# Designing a minibinder for endoribonuclease YbeY

The target is endoribonuclease YbeY from a Nitrospinota bacterium.

Target sequence: MLLRKELRMEVLIKNQQKLFALDHKALRQRLDVIRKALRSEDDWFSVVFIRDEEMRELNSRYRGEGETTDVLAFPPADFFPPVSGQKEGKTFLGEVVICVDEVLRQAEAEAVDCGVLADHMLVHGLLHLKGYDHYTELEAARMSEEEKRIAFTLDREWLSRQKRENFE

Starting binder: SKKELKEMEKDKKIIIKKLKKEKKKAKKVIKETKNPNNRKFAENDLDQAEYVLDTVENTDDPSMVAVILSEVEKGAFDVDAELYLQE

Predicted starting complex, target first:
């Protein structure tokens, strides 16, 4: 059996909004930190950035709710053609969808950096794709513990990242 | 299977052709736009197209190719050069 060449794409970023210009290269670097913290180095996923209108449509279609929200997660079974789990390569975890309007509104309301907030929304969505949930107290505690652990790692990387970008 | 590998190679060709076209559009916007925000958006589009092209050209994972093709067909990588250059 020939060794399969390691896949370079660990995340597919799809930007469907012009409200805020994201640095995709920097985002991929932060997502590498998230993947390591999730113990998902052998996994890949899709991230989509959209506006309120698209998010309302998705939330209505898939959750039966007519309001916008900040993050949705779609497992591989929601894709056409169906993407199975891991077989002979990296596992496709699914897709995380982030509403940039909600990121901006929450960032302003809480006086926090949009990028930090978006990263935390990414972690929340990715944990759902990893099978975490918060329907019971036990589930919520497990998920919250992981969110806090990963957020701590991200916040340290955020500070380090900002220092490097100030020299560029 | 042989059928899966054959279909994957066809899908790769579709993806590569599309992304090379969108890459050219992004490069045109970067060169011509007078709007700094649109230049940054187009730079991100170019970077993403290059990243996905490199992946498609080097992967032998049919599931990854299928997902990328689905996103190409949805227009996820389309560069709207007309919109960028109008503003």
């Amino acid at each position: 059996m020939l060794l399969r060449k390691e896949l370079r794409m660990e995340v597919l970023i799809k930007n469907q909004q012009k409200l805020f210009a994201l640095d995709h290269k920097a985002l991929r670097q932060r997502l590498d930190v998230i993947r390591k913290a999730l113990r998902s180095e052998d996994d890949w996923f899709s991230v989509v950035f959209i506006r309120d209108e698209e998010m309302r449509e998705l939330n209505s279609r898939y959750r039966g709710e007519g309001e916008t929200t900040d993050v949705l997660a779609f497992p591989p079974a929601d894709f056409f053609p169906p993407v199975s789990g891991q077989k002979e390569g990296k596992t496709f975890l699914g897709e995380v969808v982030i509403c940039v309007d909600e990121v901006l509104r929450q960032a302003e309301a809480e006086a926090v950096d949009c990028g930090v907030l978006a990263d935390h929304m990414l972690v929340h969505g990715l944990l759902h794709l990893k099978g975490y949930d918060h329907y019971t107290e036990l589930e919520a505690a497990r998920m919250s513990e992981e969110e806090k652990r990963i957020a701590f790692t991200l916040d340290r990387e955020w500070l380090s990242r900002q220092k490097r970008e100030n020299f560029e | 299977s042989k059928k899966e590998l054959k279909e994957m190679e066809k899908d790769k060709k579709i993806i590569i052709k599309k992304l090379k076209k969108e890459k050219k559009k992004a490069k045109k916007v970067i060169k011509e736009t007078k709007n700094p925000n649109n230049r940054k958006f187009a730079e991100n589009d170019l970077d993403q197209a290059e990243y996905v092209l490199d992946t498609v050209e080097n992967t032998d994972d049919p599931s990854m190719v299928a997902v990328i093709l689905s996103e190409v067909e949805k227009g996820a990588f389309d560069v709207d050069a007309e919109l960028y250059l109008q503003e």

Every structure and effect here is predicted; no binding measurements are involved.

## The third helix and its neighbours

Would a binder mutant with glutamate 32 to lysine and serine 63 to glutamine be preferred over the starting design? No, predicted binding is about equal, so neither swap stays. Position 32, in helix 1, has no steady target contact either way. In helix 3, Ser63 grazes the target's Val83, and glutamine merely extends that light touch to Phe80 and Phe92.

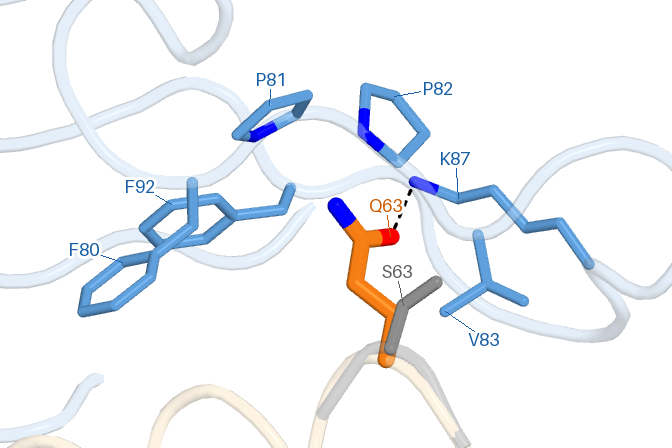
Serine 63 to glutamine near the target's Phe80, Val83 and Phe92, with the old side chain gray, the new one orange and target residues blue. Only one of the repeated predictions is pictured each time, with dashes for its possible hydrogen bonds; the text follows the consensus of the predictions, so the two can differ.

What is the expected effect of serine 63 to glutamine alone? Essentially none, and the starting design stands. Gln63 now hydrogen-bonds to the target's Gln86, but such a bond may simply replace one with water.

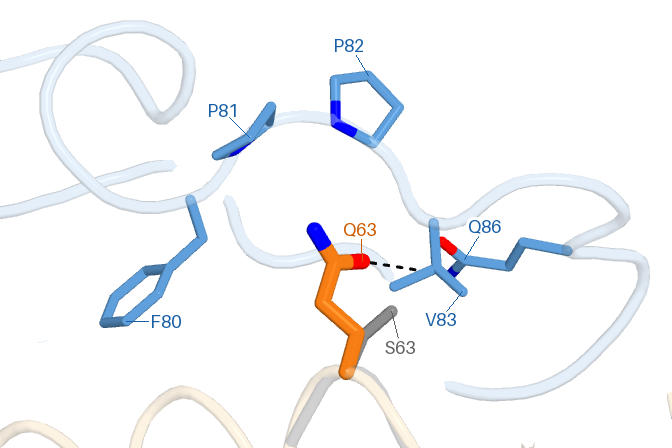
Serine 63 to glutamine beside the target's Val83 and Gln86.

Are valine 67 to isoleucine and leucine 83 to glutamine a good idea? Yes, predicted affinity rises, making this the best design so far. Like valine, Ile67 rests against the target's Trp44 and Phe92, perhaps more snugly. In helix 4, Gln83 hydrogen-bonds to the target's Lys18, where leucine had no steady contact. Either swap could be responsible.

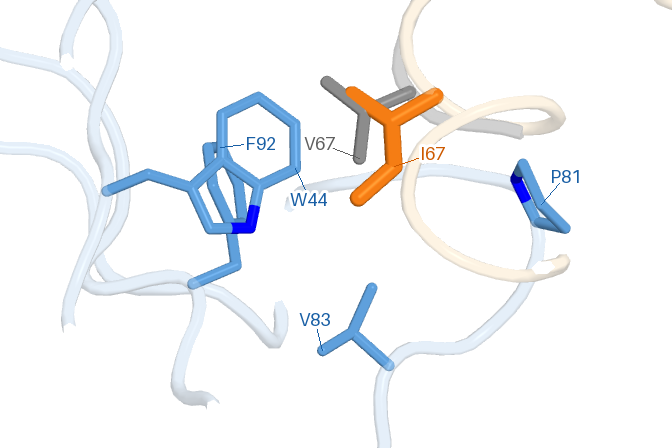
Valine 67 to isoleucine beside the target's Trp44 and Phe92.

## Around the target's Met9 and Lys14

True or false: aspartate 54 to leucine with threonine 55 to phenylalanine weakens predicted binding. True, so both are dropped. In helix 2, previously idle position 54 now meets the target's Leu7, while position 55 spreads from the target's Met9 to Leu7 and Arg8. The added contacts do not explain the loss, though the bulk may fit poorly.

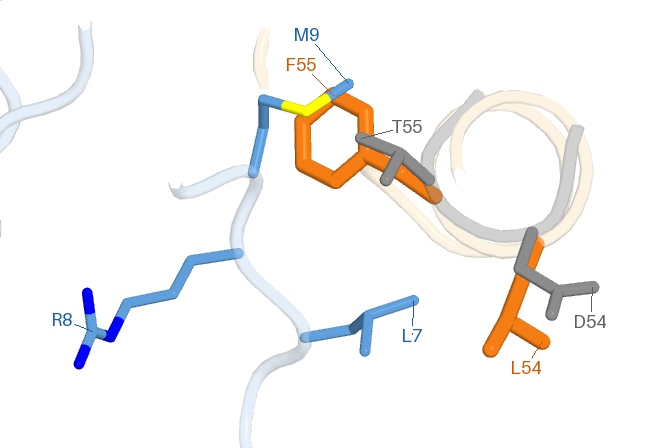
Aspartate 54 to leucine and threonine 55 to phenylalanine by the target's Leu7, Arg8 and Met9.

How does the glutamate 71 to histidine mutant compare with the best design so far? It is predicted to bind far more weakly and is discarded. Glu71, in helix 3, forms a salt bridge with the target's Lys14, despite the like-charged Glu95 nearby. Histidine lies against the target's Leu12, Lys14 and Phe80 but loses the bridge, which probably outweighs any extra packing.

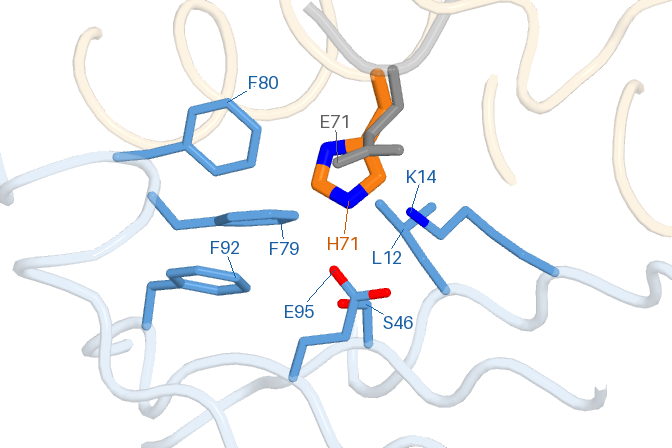
Glutamate 71 to histidine among the target's Leu12, Lys14, Phe80 and Glu95.

Would methionine 64 to arginine with tyrosine 84 to phenylalanine be preferred? No, the best design so far is predicted to bind better and stays. Met64, in helix 3, nestles against the target's Met9 and Trp44. Arginine keeps Trp44 and hydrogen-bonds to the Met9 backbone, but brings a possibly unwelcome positive charge near the target's Lys90. Position 84 leans on the target's Lys18 either way.

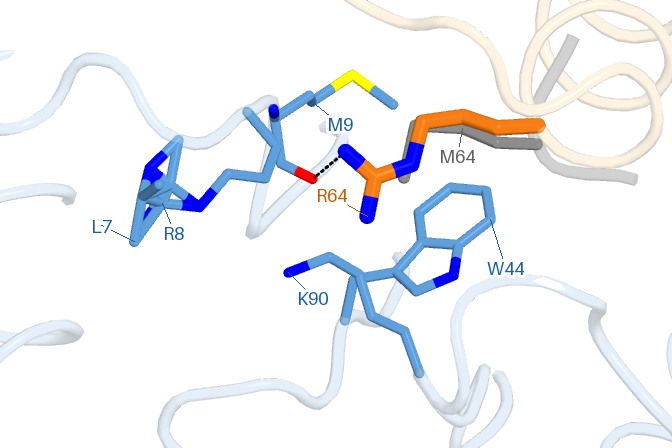
Methionine 64 to arginine near the target's Met9, Trp44 and Lys90.

What should we expect from methionine 64 to leucine with serine 70 to leucine? Diminished binding, so neither is kept. Leu64 retains the target's Met9 and Trp44, while position 70, also in helix 3, loses its faint contact with the target's Phe80. Branched leucine may fit less well than flexible methionine, but the swaps are not separated.

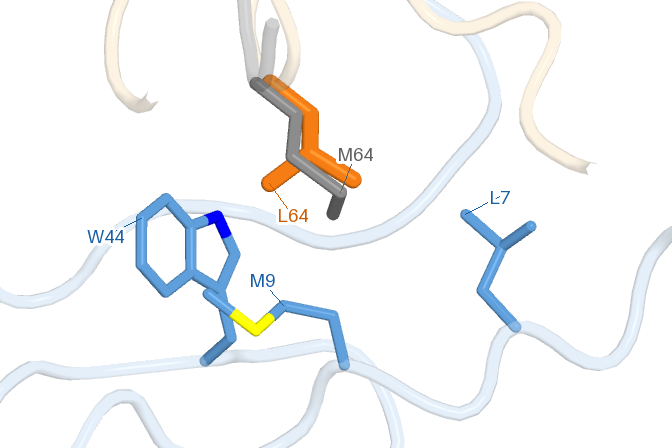
Methionine 64 to leucine beside the target's Met9 and Trp44.

## The second helix and the following loop

Is asparagine 44 to serine with isoleucine 68 to methionine a good idea? No, predicted binding drops, and both are set aside. Asn44, in helix 2, hydrogen-bonds to the backbone of the target's Leu22 and His24 and packs against His24. Serine still bonds to both, while the binder's Gln48 picks up the packing. In helix 3, position 68 stops brushing the target's Met9. These small shifts leave the cause unclear.

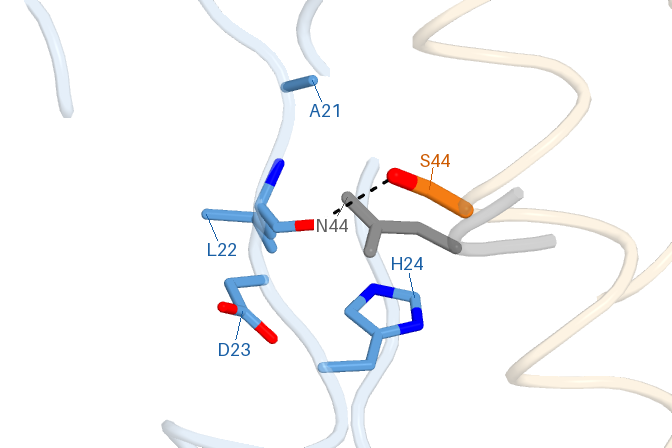
Asparagine 44 to serine beside the target's Leu22 and His24.

True or false: tyrosine 51 to arginine with isoleucine 67 to methionine weakens predicted binding. True, and neither stays. Tyr51, in helix 2, covers the target's Met9 and Arg28 and hydrogen-bonds to the Glu10 backbone. Arginine keeps only Arg28, a plausibly costly pairing of like charges. Met67 adds the target's Phe79 to Trp44 and Phe92.

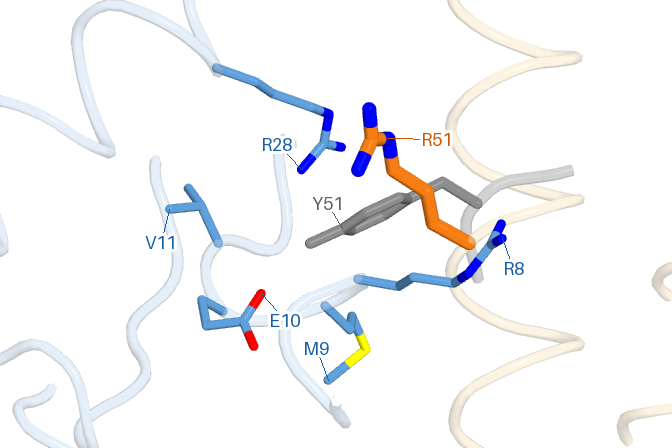
Tyrosine 51 to arginine near the target's Met9, Glu10 and Arg28.

How does a mutant with phenylalanine 41 to isoleucine and aspartate 47 to serine fare? Its modelled binding is far weaker, so it is discarded. Both sit in helix 2. Phe41 spans the target's Lys18, Phe20 and Ala21, whereas isoleucine reaches only Lys18. Ser47 gives up aspartate's salt bridge with the target's Arg28. Either loss could matter.

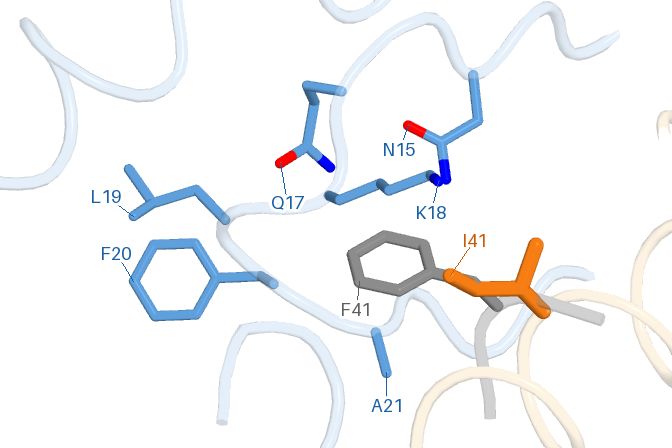
Phenylalanine 41 to isoleucine by the target's Lys18, Phe20 and Ala21.

Would aspartate 61 to alanine be preferred? No, the best design so far is predicted to bind better and remains. This loop residue trades slight contact with the target's Lys90 for packing on Glu88, which the binder's Pro62 and Ser63 also engage. Losing a negative charge near the lysine may outweigh those gains.

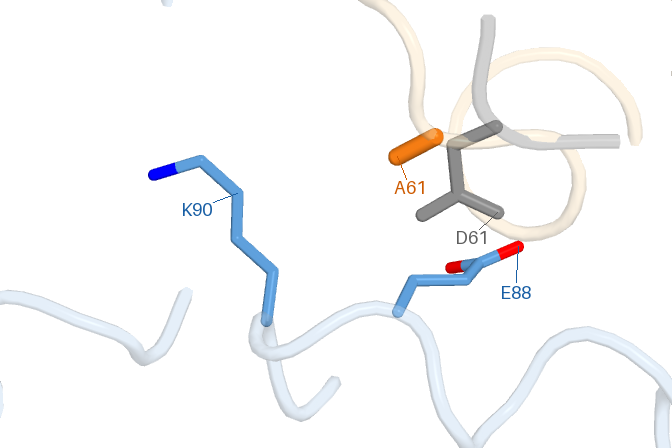
Aspartate 61 to alanine near the target's Glu88 and Lys90.

What is the expected effect of asparagine 44 to glycine? Enhanced binding, making this the best design so far. Glycine gives up the hydrogen bonds to the target's Leu22 and His24 and only skims His24, against which the binder's Gln48 now packs. That packing also appears in the weaker Ser44 mutant, so the contacts alone do not explain the gain.

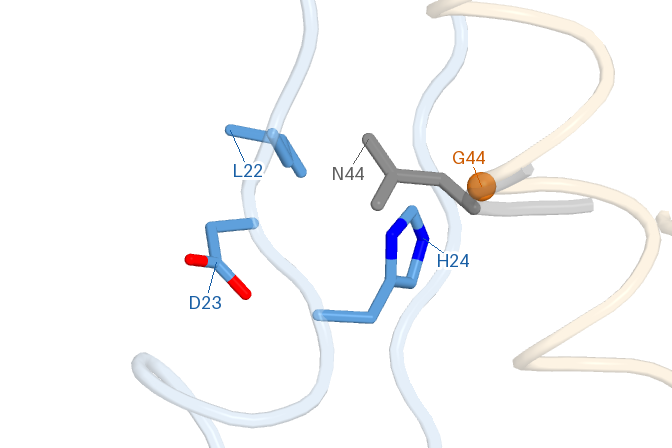
Asparagine 44 to glycine beside the target's Leu22 and His24.

## Across the helical face

Is serine 63 to lysine with methionine 64 to phenylalanine a good idea? No, predicted affinity falls sharply, and both are dropped. Ser63 rests on the target's Val83 here, whereas lysine only brushes Pro81 and Val83. Phe64 keeps the target's Met9 and Trp44, but the binder's Ala76 loses the target's Lys14. The larger side chains may shift the binder.

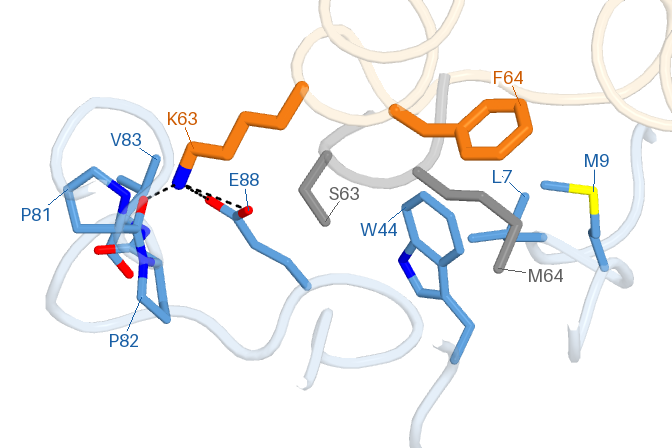
Serine 63 to lysine and methionine 64 to phenylalanine near the target's Met9, Trp44, Pro81 and Val83.

True or false: glutamate 4 to histidine weakens predicted binding. False; it is roughly equal, and the swap is not adopted. Either residue in helix 1 scarcely reaches the target's Ser84, suggesting a peripheral position. The binder's Ile67 gains the target's Phe80, without evident benefit.

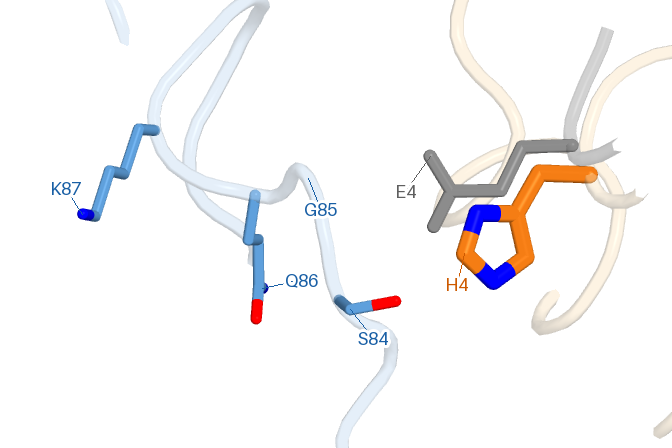
Glutamate 4 to histidine near the target's Ser84.

How does glutamine 48 to glutamate with threonine 55 to serine compare with the best design so far? It is predicted to bind more tightly, and both swaps stay. In helix 2, Glu48 keeps glutamine's packing on the target's Ile13 and His24 and its bond to the Ile13 backbone. It adds a hydrogen bond to His24 and turns one with Arg28 into a salt bridge. The binder's Asp47 loses its own bridge, and Ser63 leaves the target's Val83. Ser55, like threonine, touches the target's Met9. Glutamate's charge plausibly helps, though it is not tested alone.

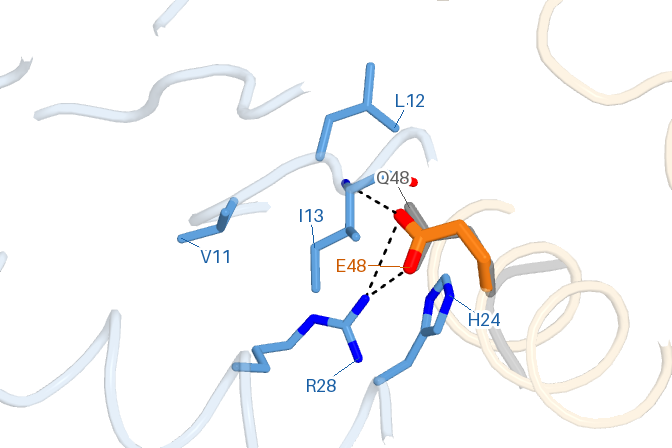
Glutamine 48 to glutamate among the target's Ile13, His24 and Arg28.

## What YbeY wants from a binder

The best design overall carries Gly44, Glu48, Ser55, Ile67 and Gln83. It is predicted to bind far better than the starting design, with a confidently modelled interface.

Final binder: SKKELKEMEKDKKIIIKKLKKEKKKAKKVIKETKNPNNRKFAEGDLDEAEYVLDSVENTDDPSMVAIILSEVEKGAFDVDAEQYLQE

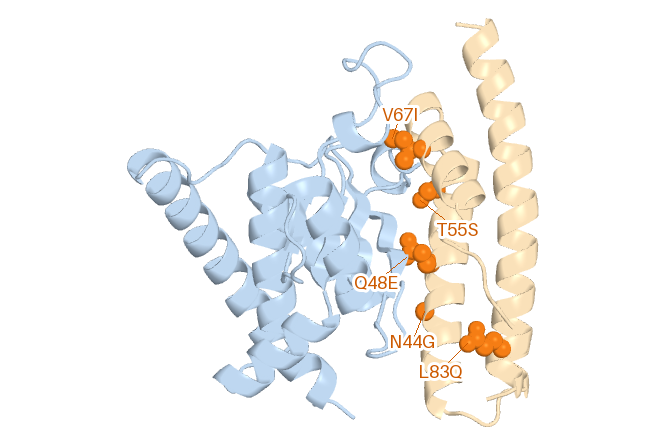
The final complex, with the target pale blue, the binder pale orange and side chains that differ from the start as orange spheres.

The predictions favor acidic binder residues facing the target's positive charges: Glu71 at Lys14, Glu48 at Arg28 and Asp61 near Lys90. They favor aromatic Phe41 over the target's Phe20 and Ala21, Tyr51 over its Met9 and Arg28, and hydrophobic Met64 and Ile67 against its Trp44. Small residues suit binder positions 44 (specifically glycine) and 55.

They disfavor removing the charge at 61 or 71. Evidence from paired swaps also argues against arginine at 51, bulk at 54 and 55, and replacing Phe41 or Met64. Extra contacts alone do not ensure better predicted binding.